Designing a minibinder against a putative pterin-4-alpha-carbinolamine dehydratase

Our target is a small protein annotated as a putative pterin-4-alpha-carbinolamine dehydratase. The site of interest combines the edge of a beta strand with the helical surface beside it.

Target sequence: MKLSIAAINDMLDKLEGWNLEGSEIYKMFEFPSFADAILFVSQIAERAEASDHHPDIDIRYRKVKISLSTHSENGLTKKDFMLAGEIDRIKGQM

Starting minibinder, 76 residues: SFKFTIRDEDRGLYAEFEFDPDGNFRIKIRVPFDDGDDADKEDVKLVLQLALHMRKLILRRRLRRLRKLLKKKKKQ

Every structure and every effect on binding described here is computed, not measured.

On the target, I57 and I59 offer backbone hydrogen bonds along the strand, with Y61 in the loop beyond. The neighbouring helix runs from hydrophobic F34, I38 and V41, past S42 and A45, to acidic E46 and E49. The binder pairs its first strand with the target's strand and lays its helix along the target's helix. All changes are in the binder, and each variant is built on, and compared with, the best design so far.

1. We begin with D to A at position 43 and R to H at position 61, which give a poorer predicted binder. Both sit in the binder's helix, where D43 rests against target F34 and R61 forms salt bridges with target E49 and D52. The variant cannot be placed reliably on the target. Losing arginine's reach and charge is a plausible cost, but the two changes cannot be separated.

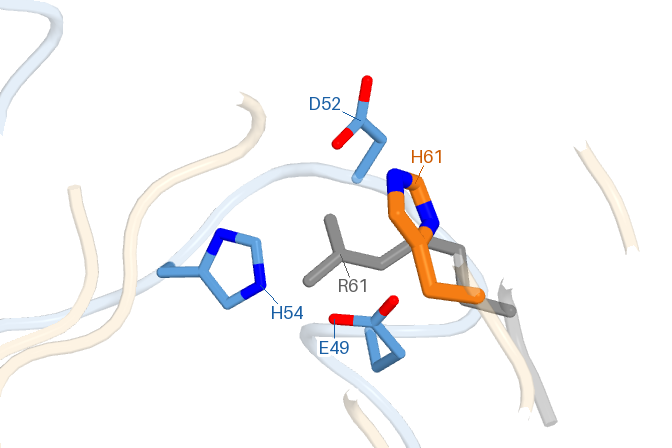
R to H at position 61, with the old side chain in gray, the new one in orange, and target E49, D52 and H54 in blue. Here and below, any dashes link polar atoms that lie close in one sampled model; the discussion ignores those that don't recur across predictions.

2. With F to M at position 2, D to S at position 43 and L to R at position 59, predicted affinity falls. Beforehand, the binder's loop residue F2 lies against target H54 and its D43 against target F34, while its helical L59 has no lasting partner. No dependable pose emerges, so we cannot tell which change matters.

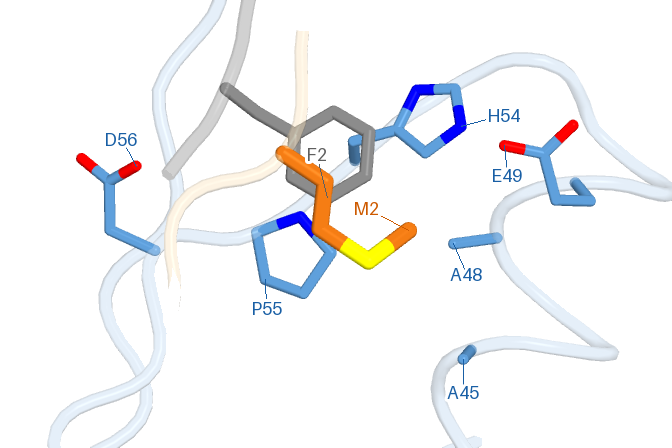
F to M at position 2, near target H54, P55 and D56.

3. A single change, T to V at position 5, is predicted to boost binding. This strand residue makes backbone hydrogen bonds with target I57 and I59 both before and after, and elsewhere binder R61 loses its salt bridge to target D52. The contacts do not explain the gain, although valine's liking for strands may contribute. We carry V5 forward.

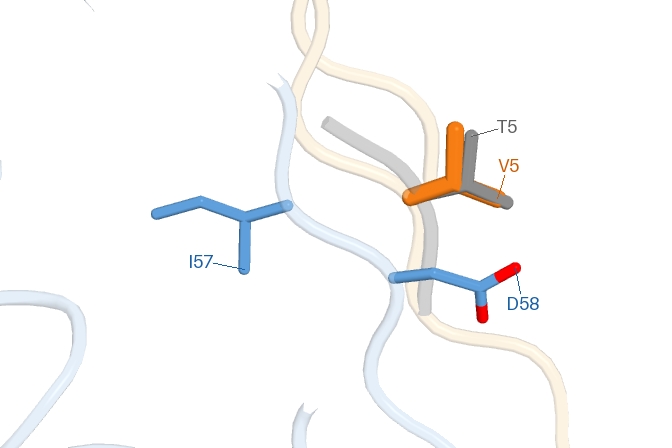
T to V at position 5, beside target I57 and D58.

4. Combining K to V at position 3 with D to V at position 10 is predicted to diminish binding sharply. Binder K3, just ahead of the strand, uses its backbone to hydrogen bond with target D56 and I57, whereas valine only grazes them. Position 10 has no stable contact in either form. One possibility is that the start of the strand pairing has loosened.

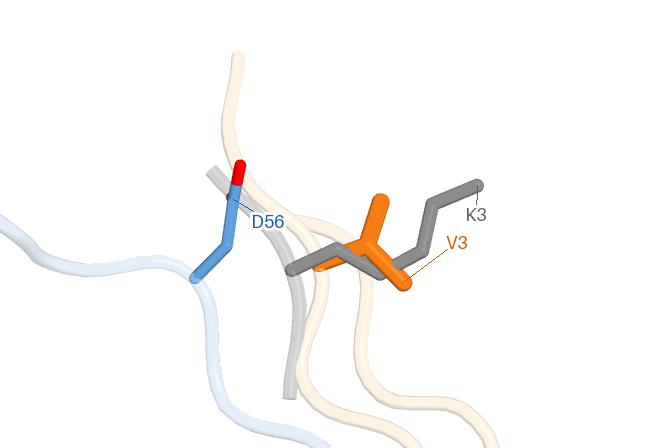
K to V at position 3, next to target D56.

5. Changing L to F at position 46 and M to I at position 54 makes a far poorer predicted binder. In the binder's helix, L46 nestles against target F34, A35 and I38, and M54 covers target A45. A bulky ring and a branched side chain might fit these places badly, but without a trustworthy pose that remains a guess.

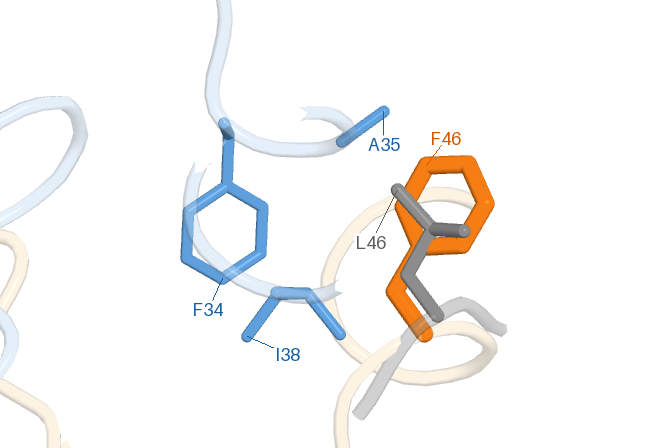
L to F at position 46, with target F34, A35 and I38.

6. On its own, K to V at position 3 is predicted to be harmful. This time the backbone hydrogen bonds to target D56 and I57 survive, so their loss cannot be the explanation. Perhaps lysine's positive charge suits the acidic D56. The larger drop in variant 4 suggests that valine at position 10 adds a cost in that setting.

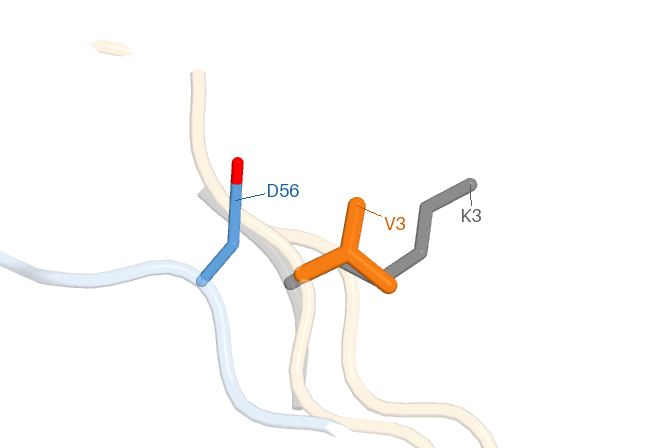
K to V at position 3, shown with target D56.

7. Next come D to H at position 8 and L to F at position 46, and predicted affinity falls. Binder D8 hardly reaches target Y61, while histidine lies against both Y61 and F34 of the target. F46 keeps the leucine's partners. Elsewhere, binder R7 gains a backbone hydrogen bond to target Y61, but binder R11 leaves that ring and binder H53 loses its hold on target E46. The new contacts apparently do not make up for what is disturbed.

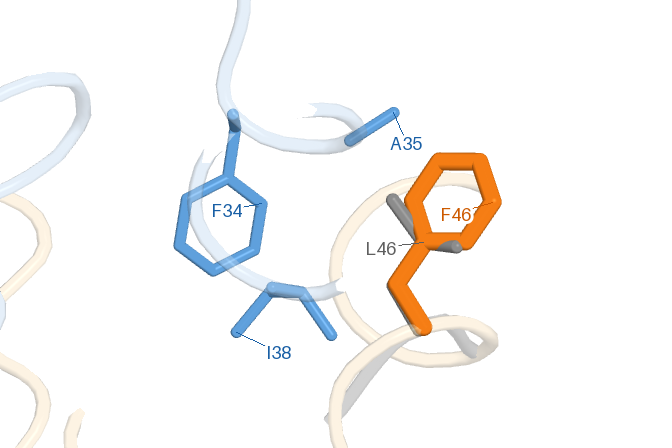
L to F at position 46, among target F34, A35 and I38.

8. Together, D to I at position 8, E to H at position 9 and A to E at position 39 make a better predicted binder. On the binder's strand, I8 now sits against target F34 and I59, a hydrophobic patch that should suit it better than aspartate. Position 9, previously unengaged, makes backbone hydrogen bonds with target I59 and Y61 and leans on target R60. In the helix, position 39 gains a hydrogen bond to target Y61.

The strand appears to slide along its partner: binder K3 gives up its backbone bonds, F4 moves to target H54 and P55, and I6 takes over contact with target V41. No single change can claim the credit, and all three go forward.

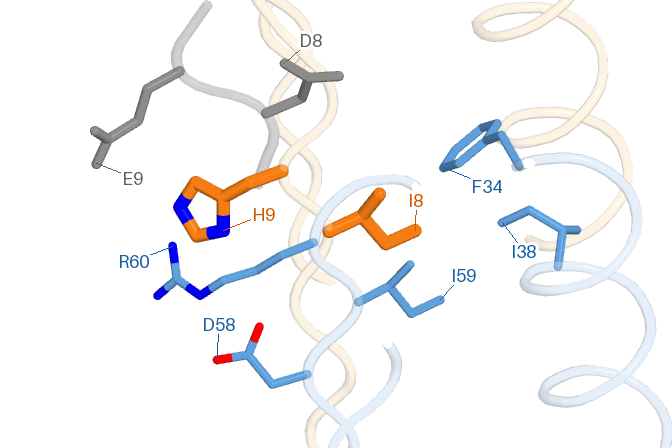
E to H at position 9 and D to I at position 8, with the old binder laid onto the new pose, near target F34, I59 and R60.

9. Predicted affinity falls with K to R at position 3, I to V at position 8 and H to N at position 9. Position 3 stays at the margin of the interface, and V8 still meets target F34 and I59. N9 preserves the backbone pairing but loses the contact with target R60. Smaller side chains at 8 and 9 may cover the target less well, despite some added contacts elsewhere.

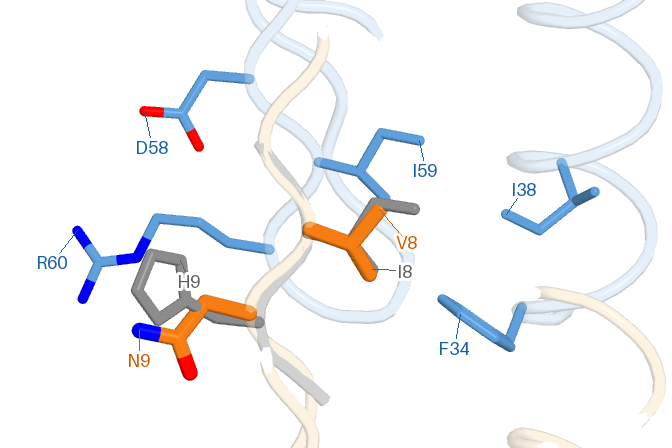
H to N at position 9 and I to V at position 8, with target F34, I59 and R60.

10. Introducing V to W at position 5 and D to W at position 43 is predicted to be very harmful. W5 keeps the backbone bond to target I57 and adds one to target D56, and W43 still touches target F34. However, binder F4 loses target P55, binder D10 loses the contact it now has with target F34, and binder E39 no longer bonds to target Y61. The large rings probably disturb the fit around them.

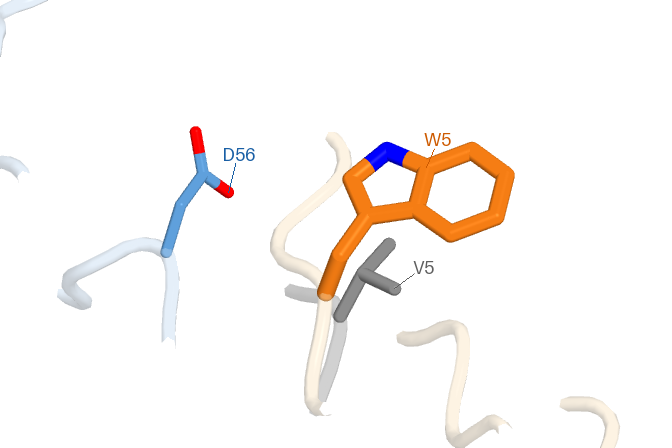
V to W at position 5, beside target D56.

11. The pair I to N at position 6 and R to S at position 61 yields a poorer predicted binder. Binder I6 fits against target V41 and I57, whereas polar asparagine finds no steady partner. Serine replaces the salt bridge to target E49 with a hydrogen bond. The pose shifts, and binder V5 and R7 lose their backbone bonds to target I57, as might happen if a hydrophobic anchor were holding the strand in place.

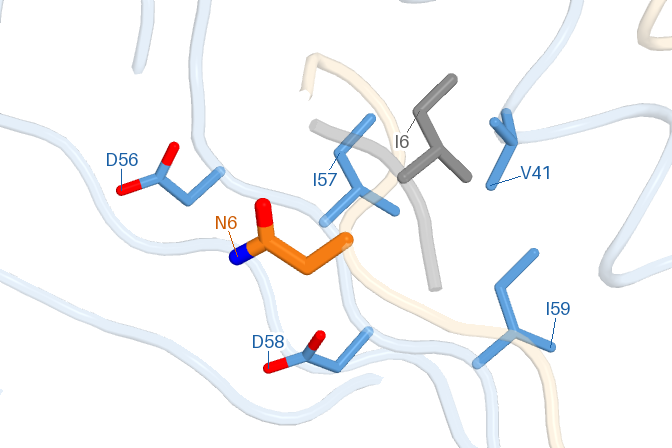
I to N at position 6, facing target V41, I57 and I59.

12. Making F to L at position 2, D to Y at position 10 and L to F at position 57 is predicted to diminish binding. Binder F2 now rests on target H71, which leucine scarcely reaches. Y10 keeps target Y61 but loses target F34, while F57 retains target A45, E46 and E49. Thinner packing at both ends of the strand may account for the result.

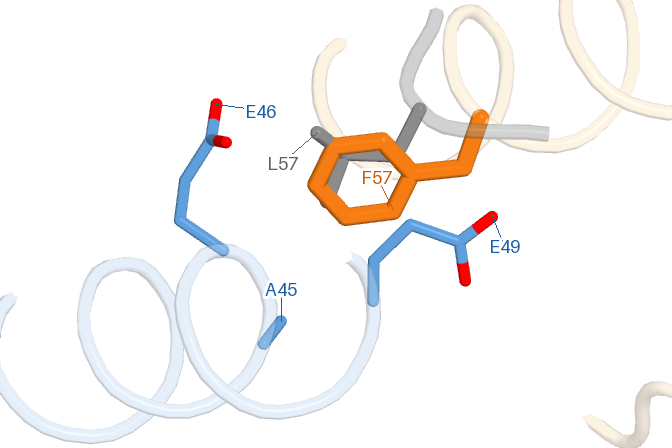
L to F at position 57, over target A45, E46 and E49.

13. With K to L at position 3, H to A at position 9 and L to Y at position 57, predicted affinity falls steeply. Binder K3 only brushes target D56, but H9 lies on target R60, and L57 covers target A45, E46 and E49. Removing one ring and adding another could upset both strand and helix, though the pose is too uncertain to show it.

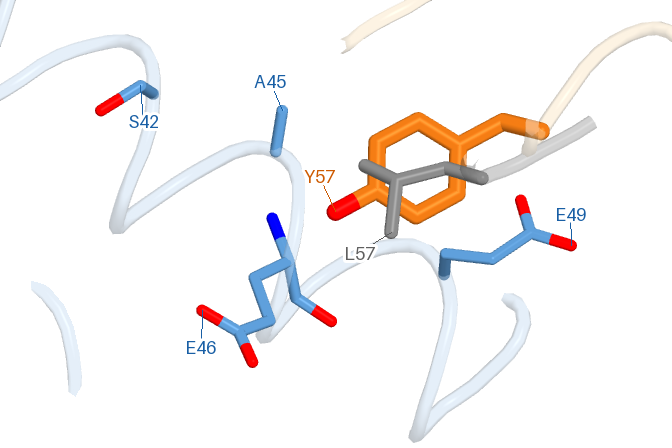
L to Y at position 57, with target S42, A45, E46 and E49.

14. In the helix, M to F at position 54 and L to I at position 57 are predicted to be harmful. F54 reaches target V41 as well as the original A45, I57 keeps the leucine's partners, and binder R64 gains a salt bridge to target E49. These contacts do not explain the decline. Isoleucine's weaker preference for helices is one possible factor.

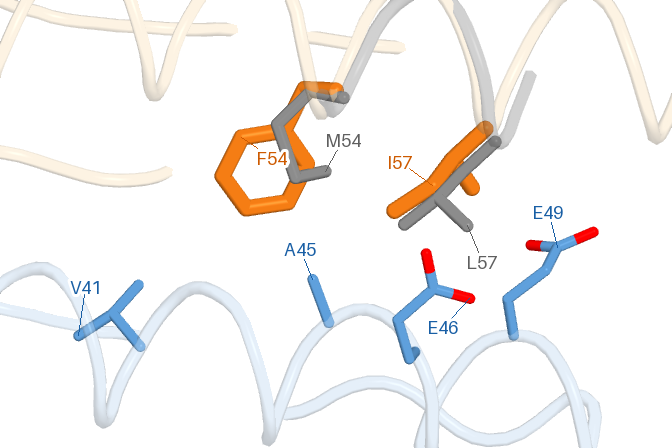
L to I at position 57 and M to F at position 54, against target V41, A45, E46 and E49.

15. Taken alone, I to V at position 6 is predicted to be harmless, with no clear gain. The shorter side chain holds target I57 but lets go of target V41, which binder L50 picks up. Binder R65 also forms a salt bridge with target D52. A smaller hydrophobic residue seems tolerable, but the best design so far keeps I6.

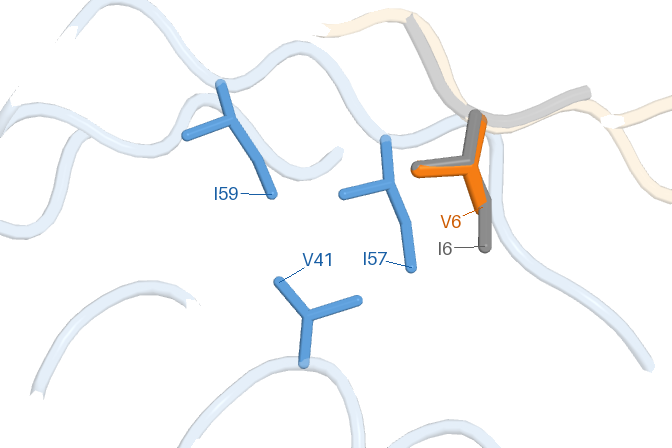
I to V at position 6, near target V41, I57 and I59.

16. When we change D to V at position 10 and R to E at position 60, predicted affinity rises. Like the aspartate, V10 contacts target F34 and Y61, and a nonpolar side chain plausibly suits those rings better. In variant 4, before the strand moved, the same valine has no such partners. E60 gives up the arginine's salt bridge to target E46. Meanwhile, binder L50 gains target V41, binder R64 pairs with target E49, and binder E39 loses its bond to target Y61. Both changes are kept.

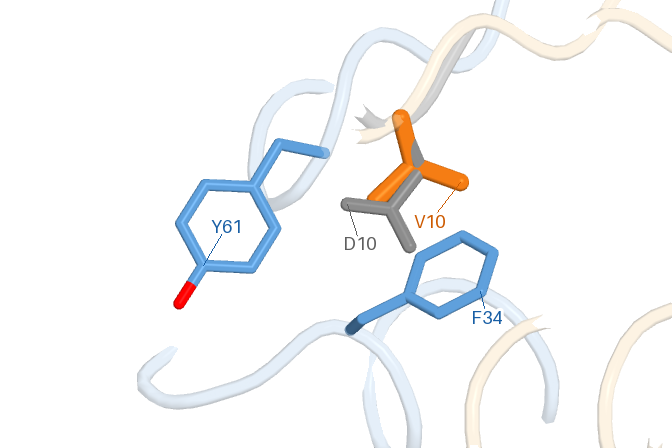
D to V at position 10, with target F34 and Y61.

17. Swapping H to L at position 53 leaves predicted affinity about level. Histidine in this helical position hydrogen bonds with target S42 and E46, while leucine simply rests against S42. Those bonds may be worth little overall, or added packing, such as binder L46 on target I38, may compensate. H53 stays.

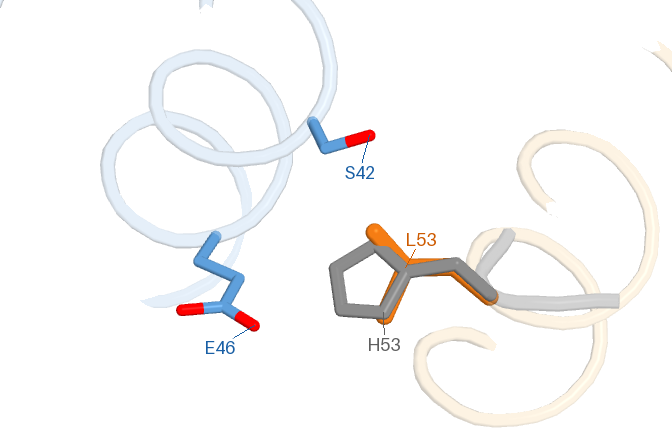
H to L at position 53, beside target S42 and E46.

18. The reversal E to R at position 60 is predicted to be neutral. It restores the salt bridge to target E46, where glutamate has no lasting contact, yet brings no evident benefit. This points to valine at position 10 as the source of the gain in variant 16. We keep E60.

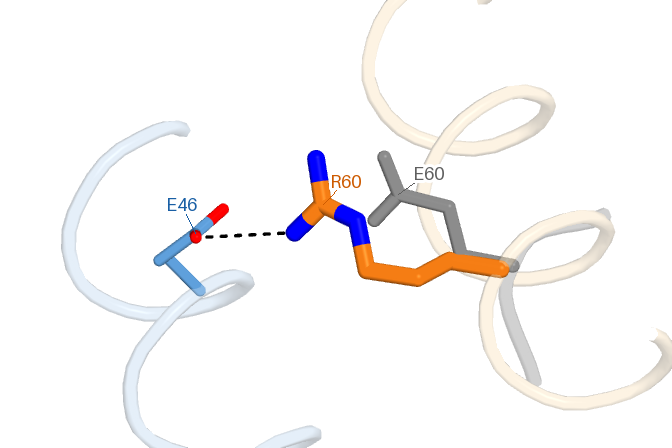
E to R at position 60, near target E46.

19. Changing I to L at position 6, V to T at position 10 and R to F at position 11 produces a much poorer predicted binder. L6 adds target I59 to its neighbours, T10 still meets target F34 and Y61, and loop residue 11 remains on target Y61. Farther away, binder L50 loses target V41 and binder R64 loses target E49. A polar hydroxyl beside the rings or a nudged helix could contribute, but the contacts hardly explain so large a drop.

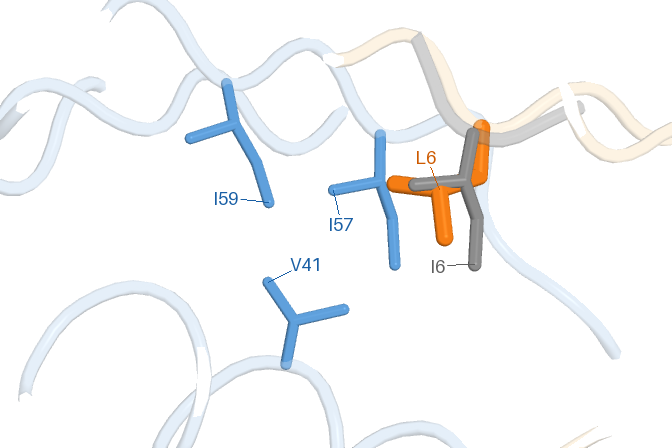
I to L at position 6, with target V41, I57 and I59.

The best design overall is variant 16, a far better predicted binder than the start, with a confidently modelled interface. It carries V5, I8, H9, V10, E39 and E60.

Final sequence: SFKFVIRIHVRGLYAEFEFDPDGNFRIKIRVPFDDGDDEDKEDVKLVLQLALHMRKLILERRLRRLRKLLKKKKKQ

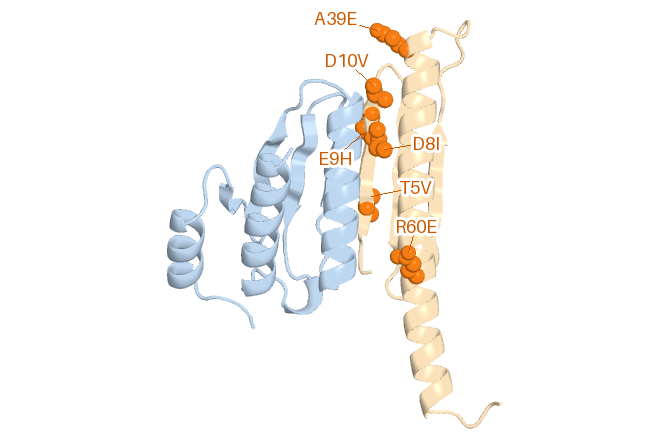
The whole final complex, with the target in pale blue, the binder in pale orange, and side chains that differ from the start as orange spheres.

So what does this target want? The predictions favor a binder strand whose backbone, at positions 5, 7 and 9, pairs with target I57, I59 and Y61. Valine is preferred to threonine at 5. Hydrophobic side chains line this strand: F4 against target H54, P55 and I57, isoleucine or valine at 6 against target I57, I8 against target F34 and I59, and V10 against target F34 and Y61. Valine at 10 appears useful only once it can reach those rings. Histidine at 9 adds contact with target R60, although neither it nor I8 is tested alone.

Along the binder's helix, the predictions favor keeping L46, V47, L50, M54 and L57 as a nonpolar face running from target F34 to A45, with arginines at 61 and 64 beside target E49. Polar bonds from positions 53 and 60 to target E46 appear optional.

They disfavor valine in place of K3, at least in the earlier strand alignment. They also disfavor variants with polar replacements at 6 or 10, smaller residues at 9 or 61, or new aromatic rings at 5, 43, 46, 54 or 57, although that evidence comes from combined changes. Added contacts alone do not promise higher predicted affinity, so each change is best judged by how the strand and helix fit the target together.